Designing a minibinder against PTS sugar transporter subunit IIA

The target is PTS sugar transporter subunit IIA from Bacillota.

Target sequence: MFGFLKKITESKIYAPVKGVCLPLSEVNDRVFSSKMMGEGVAFRFDGDEIFAPCSGEVIMIASTKHALGIRAENGTEVLLHIGLETVNLQGQGFEVLVQAHDKVKAHQPIVRINRKLMDDQKIDLILPMVITNTSDYEIKKYGEAQAVTCDSVVMETLKR

Starting binder sequence: NEIEENYKKIRELYLFLQKYEMKHEDEFDEKIKKVFREIYLAILLGEYSFEELADITKEKLEKLIEVEPKLGKIIYKVVMKEIEKIR

Folding the sequences together gives this model.
């Protein structure tokens, strides 16, 4: 009976922060704003914790800790990029709370940032969140130009 | 010093690839976009020196030539010439 597991074809992708959801066109980095890295949204936020946007598996953590990849249960690959040019911090100001290959649940804290350090360095802390395998999914987006919390669905993906 | 120079070179490559993609946007099919995405991801991982990224870029573009012979050769020549200038 349970050998015929239901295929998961849909995923809800939540805001990873409390803040404001923005279109990718607001990101001052053409790799994101042109959607070269994939379809998605961005966020402005005031807090210092970033949360998993979906349940799934951590598939990548940048060695400089400024970016993470999570594969949702339907195969959607979500990239979170914390701030712009933050690879230059060389890991300073990032505390990663998970490891590669960890299973995570939506809303679980995954990164803590040192906001004072970011402010002192004049870091643009916009947070692009993109689906790197965009072509494999139908994507609906929600909440652009609106306040969000970590319970807000900002994207839904349907496996093609 | 040396670390700063390495980072400056990586940033120059990153910005050059963006400018190239923007100027040739109408020629970028999904195969070319995929190769550029892979190069961007390698840069964003923060794991590689400029010279390692130059090698990765060369390898990715050589594979692009296999599936896009005409455009891939043009892109390879232009990008590798720029890498030499950055050195």

All structures and binding outcomes here come from computational prediction, and none has been measured.

The first variant, p.Tyr40His, leaves predicted affinity about the same. In the binder's second helix, Tyr40 lies against target Val31, Met36 and Met37, whereas the smaller, more polar histidine reaches only Val31. Binder Glu21 and Glu25 also lose their salt bridges to target Arg30. These losses carry no evident cost, and the starting design remains the baseline.

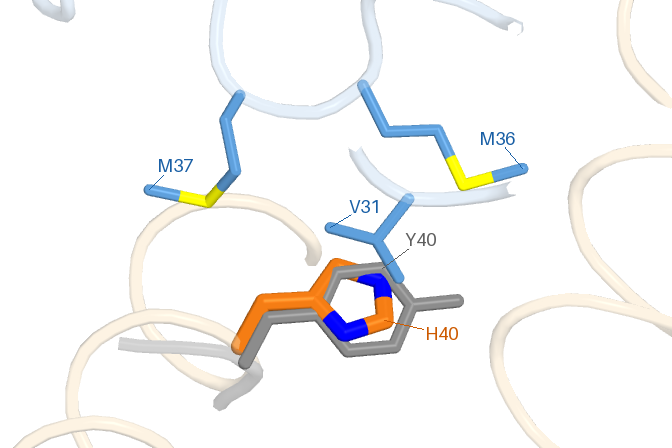
Binder substitution p.Tyr40His beside target Val31, Met36 and Met37, with the old side chain gray, the new one orange and target residues blue. The close-ups each come from a single predicted structure, whose polar contacts are dashed; the text follows the consensus of the predictions, so the two can differ.

With p.Leu45Gln, binding is predicted to be essentially unchanged. Leu45, late in the second helix, rests on target Met60 and hydrogen bonds through its backbone to target Ser63. Glutamine gives up the Met60 contact but keeps the backbone bonds, suggesting that the main chain matters more here than the side chain.

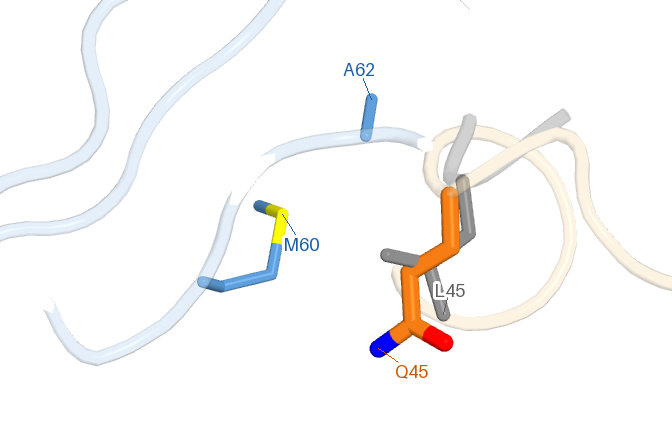
Substitution p.Leu45Gln with target Met60 and Ala62.

In the first helix, p.Ile3Gln has no appreciable effect on predicted affinity. Isoleucine and glutamine both merely graze target Gln90, so this position appears peripheral.

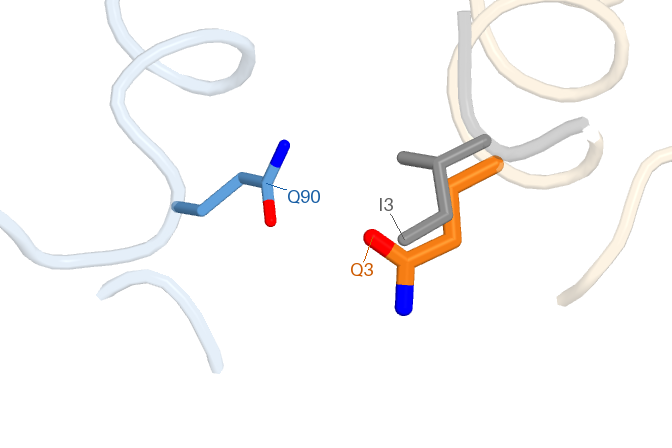
Substitution p.Ile3Gln with target Gln90.

Substitution p.Arg37Asn is expected to reduce affinity. From the second helix, binder Arg37 hydrogen bonds to the backbone of target Met36 and lies against target Met37. Asparagine keeps both interactions and also bonds to the Met37 backbone, while binder Lys33 loses target Met36 and the salt bridges to target Arg30 disappear. Hydrogen bonding alone seems insufficient; arginine's length or charge may matter.

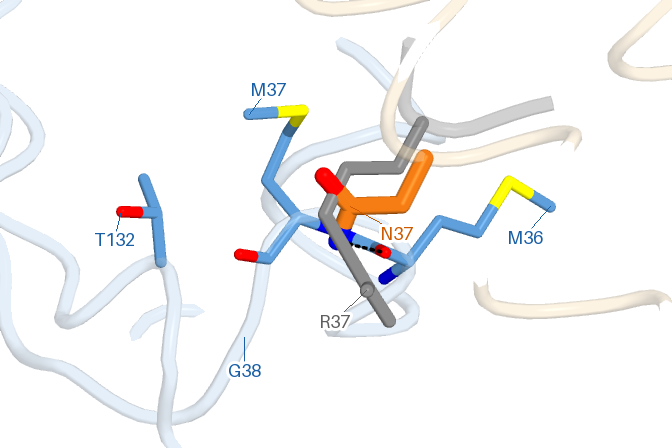
Substitution p.Arg37Asn with target Met36, Met37, Gly38 and Thr132.

The p.Leu45Lys variant is predicted to bind about as tightly as the baseline. Lysine preserves the backbone bonds to target Ser63 and still touches target Met60, presumably through its hydrocarbon stem. This position thus tolerates a charge as well as a neutral polar group.

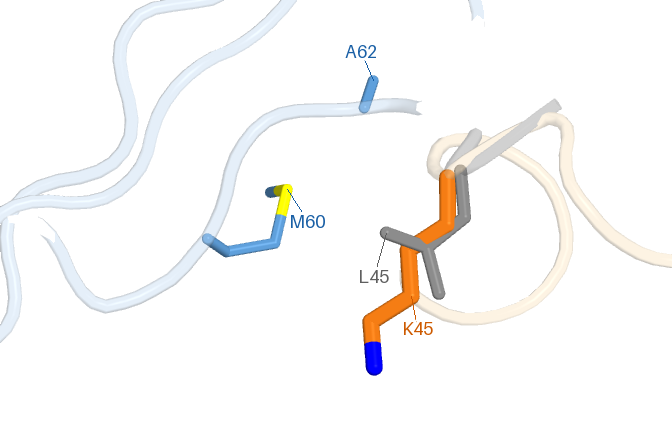
Substitution p.Leu45Lys with target Met60 and Ala62.

For p.Leu44Pro, predicted affinity is far lower. Leu44, in the second helix, sits against target His81 and makes a backbone hydrogen bond to target His66. With proline, no reliable binding arrangement emerges, so new contacts cannot be assigned. Proline lacks an amide hydrogen and restricts the backbone, and it probably distorts this part of the helix.

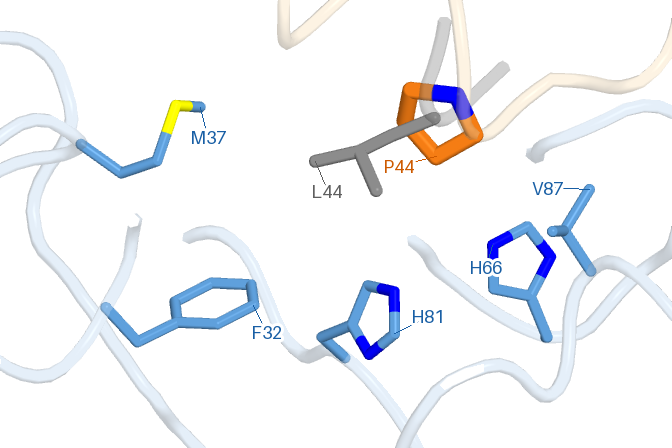
The p.Leu44Pro variant overlaid on the baseline's pose, with target Phe32, Met37, His66, His81 and Val87.

Substitution p.Leu41Asn is predicted to diminish binding. Leu41, in the same helix, nestles against target Met37, which asparagine only brushes. Other contacts shift, including loss of the salt bridges to target Arg30, but the simplest inference is that a short polar group is a poor partner for this methionine.

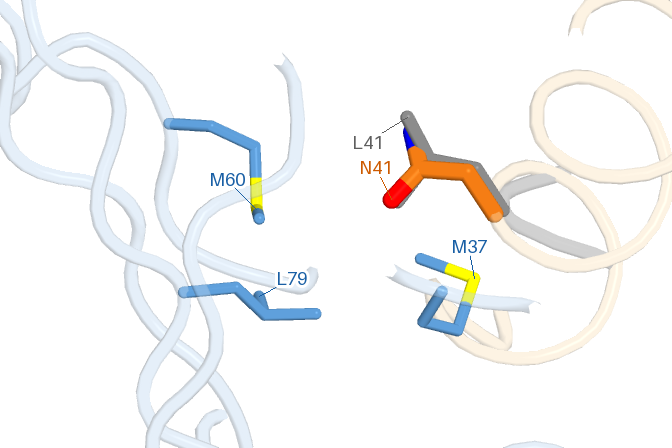
Substitution p.Leu41Asn with target Met37, Met60 and Leu79.

The charge reversal p.Glu21Arg leaves predicted affinity roughly level. Glu21, in the first helix, pairs with target Arg30 and touches target Met36. Arginine keeps only the Met36 contact, and binder Glu25 also parts from Arg30. As with p.Tyr40His, these salt bridges look dispensable, perhaps because water competes well for the charges.

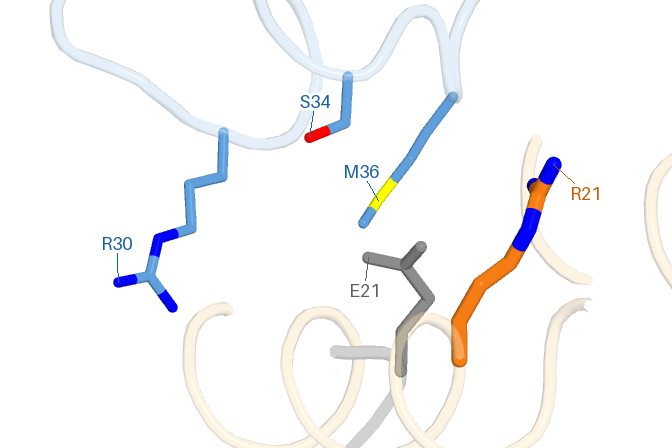
Substitution p.Glu21Arg with target Arg30, Ser34 and Met36.

The p.Gln18Met variant is predicted to bind more weakly. Gln18, in the first helix, touches target Val31, and methionine extends this to target Arg30 and Met36. The Arg30 salt bridges vanish, but that loss is tolerated in other variants, so the contacts do not readily explain the result. A polar group may simply suit this spot better.

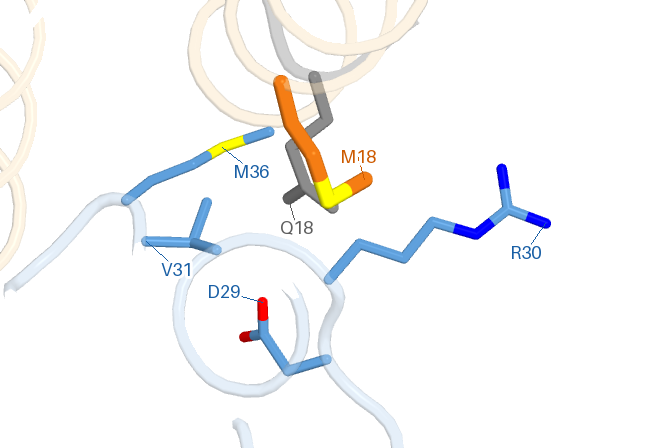
Substitution p.Gln18Met with target Asp29, Arg30, Val31 and Met36.

Predicted affinity holds about steady with p.Ile3Tyr. The larger ring settles against target Gln90, which isoleucine scarcely reaches, and binder Tyr7 gains contact with target Val87. Extra contact at this edge appears to add little, and the starting design is still the baseline.

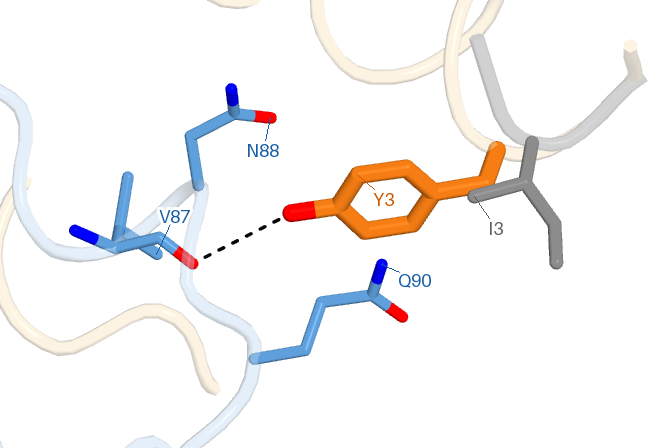
Substitution p.Ile3Tyr with target Val87, Asn88 and Gln90.

Substitution p.Leu44Phe is expected to enhance affinity. Leucine contacts target His81 and bonds through its backbone to target His66. Phenylalanine lacks that bond but spreads across target Phe32, Met37, Leu79 and His81. A broad aromatic ring probably fills this largely hydrophobic hollow more completely. This variant becomes the baseline, so Phe44 is carried forward.

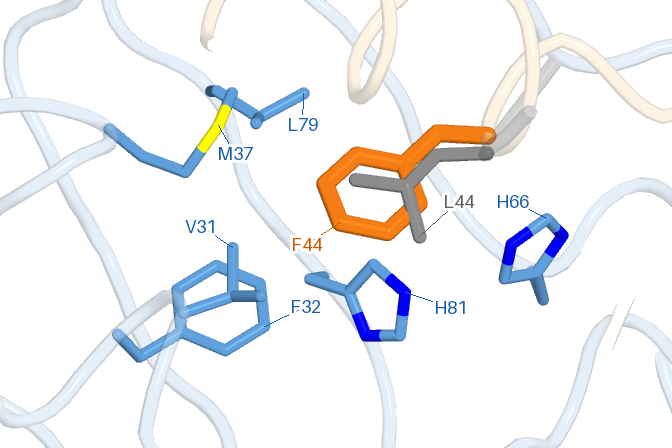
Substitution p.Leu44Phe with target Val31, Phe32, Met37, His66, Leu79 and His81.

On this background, p.Arg11Asp is predicted to bind much more weakly. Binder Arg11, in the first helix, lies against target Glu85 and forms a salt bridge with it. Aspartate makes no persistent contact with the target. It is short and shares the charge of Glu85, so repulsion may compound the lost attraction.

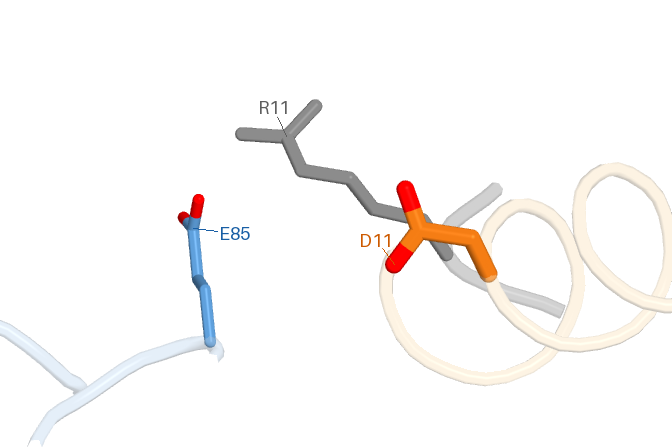
Substitution p.Arg11Asp with target Glu85.

The variant p.Arg37Thr is expected to reduce affinity sharply. In the current baseline, binder Arg37 also reaches target Thr132. Threonine keeps the bond to the target Met36 backbone and the contact with target Met37, but misses Thr132, and binder Phe28 and Lys33 lose touch with Met36. Together with p.Arg37Asn, this suggests that short, neutral side chains cannot replace arginine here. Threonine's branched shape may also sit poorly in a helix.

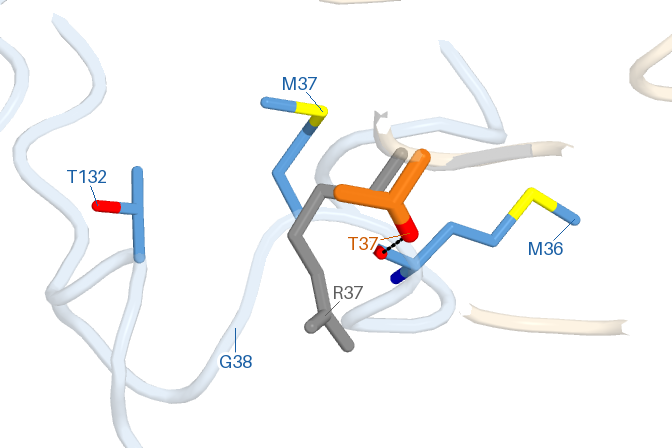
Substitution p.Arg37Thr with target Met36, Met37, Gly38 and Thr132.

With p.Arg11Tyr, predicted affinity is lower. Tyrosine hydrogen bonds to target Glu85 in place of arginine's salt bridge and close contact. The penalty is smaller than with aspartate, consistent with Glu85 preferring a positive partner to a neutral donor, and either to another acid.

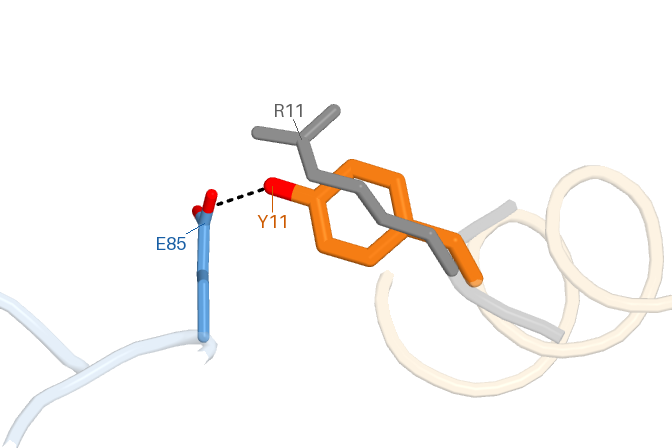
Substitution p.Arg11Tyr with target Glu85.

Substitution p.Gly46His is predicted to diminish binding greatly. Gly46, in the loop after the second helix, makes a backbone hydrogen bond to target Ser63. Histidine retains it and adds contact with target Thr64 and Val87, while binder Gln18 gains a hydrogen bond to target Asp29. These gains do not account for the outcome. Glycine may allow a backbone turn or a close approach that a bulky residue strains.

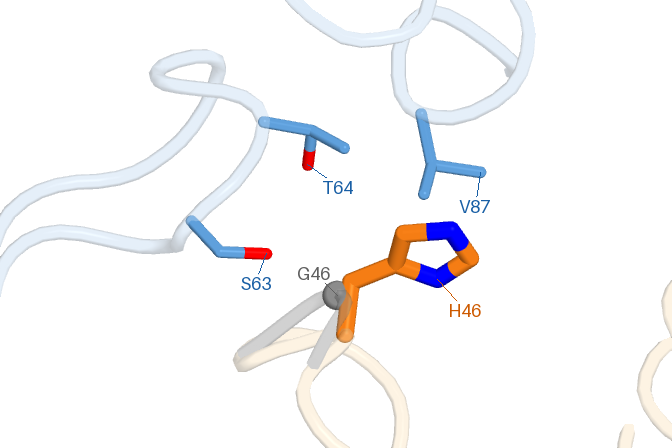
Substitution p.Gly46His with target Ser63, Thr64 and Val87.

The p.Tyr40Phe variant is predicted to bind more tightly. Phenylalanine covers the same target residues as tyrosine: Val31, Met36 and Met37. Binder Gln18 gains a hydrogen bond to target Asp29 and contact with target Arg30, although both also appear with p.Gly46His and so do not ensure improvement. Removing the hydroxyl may suit this nonpolar surface, but the unchanged prediction for histidine, on the earlier baseline, argues against a simple polarity rule. Phe40 is kept.

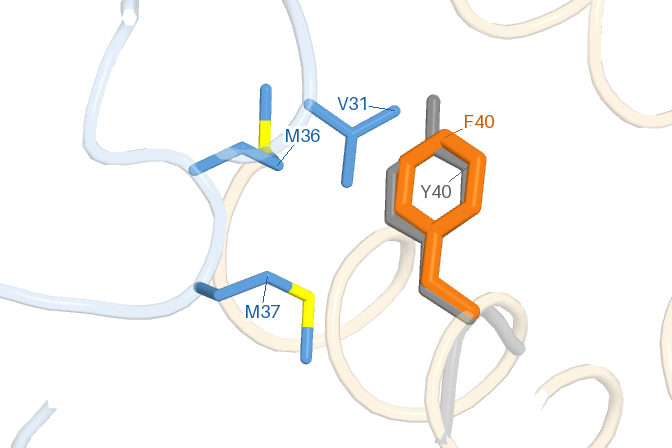
Substitution p.Tyr40Phe with target Val31, Met36 and Met37.

The best design overall is p.Tyr40Phe/p.Leu44Phe. Its predicted affinity is far higher than that of the starting binder, and its interface is modelled with confidence.

Final binder sequence: NEIEENYKKIRELYLFLQKYEMKHEDEFDEKIKKVFREIFLAIFLGEYSFEELADITKEKLEKLIEVEPKLGKIIYKVVMKEIEKIR

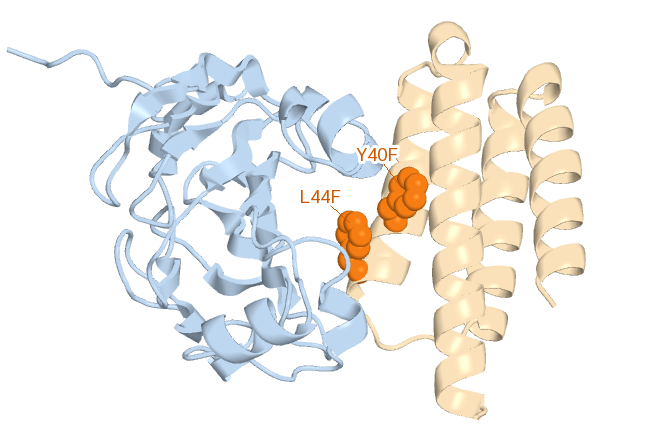
The final complex, with the target pale blue, the binder pale orange and the substituted side chains Phe40 and Phe44 as orange spheres.

For this target, the predictions favor a hydrophobic face on the binder's second helix. Phenylalanine at position 44 fits against target Phe32, Met37 and His81, phenylalanine at 40 covers target Val31, Met36 and Met37, and leucine at 41 supports the contact with Met37. Around this core, they favor arginine at binder position 11 opposite target Glu85, arginine at 37 along the target's Met36 loop, glutamine over methionine at 18, and glycine at 46, whose backbone joins that of residue 45 in bonding to target Ser63.

Binder positions 3, 21 and 45 tolerate the side chains tried, and the salt bridges to target Arg30 appear optional. The predictions argue against proline at binder position 44, short polar residues at 37 or 41, bulk at 46, and loss of the positive charge at 11, especially its replacement by an acid.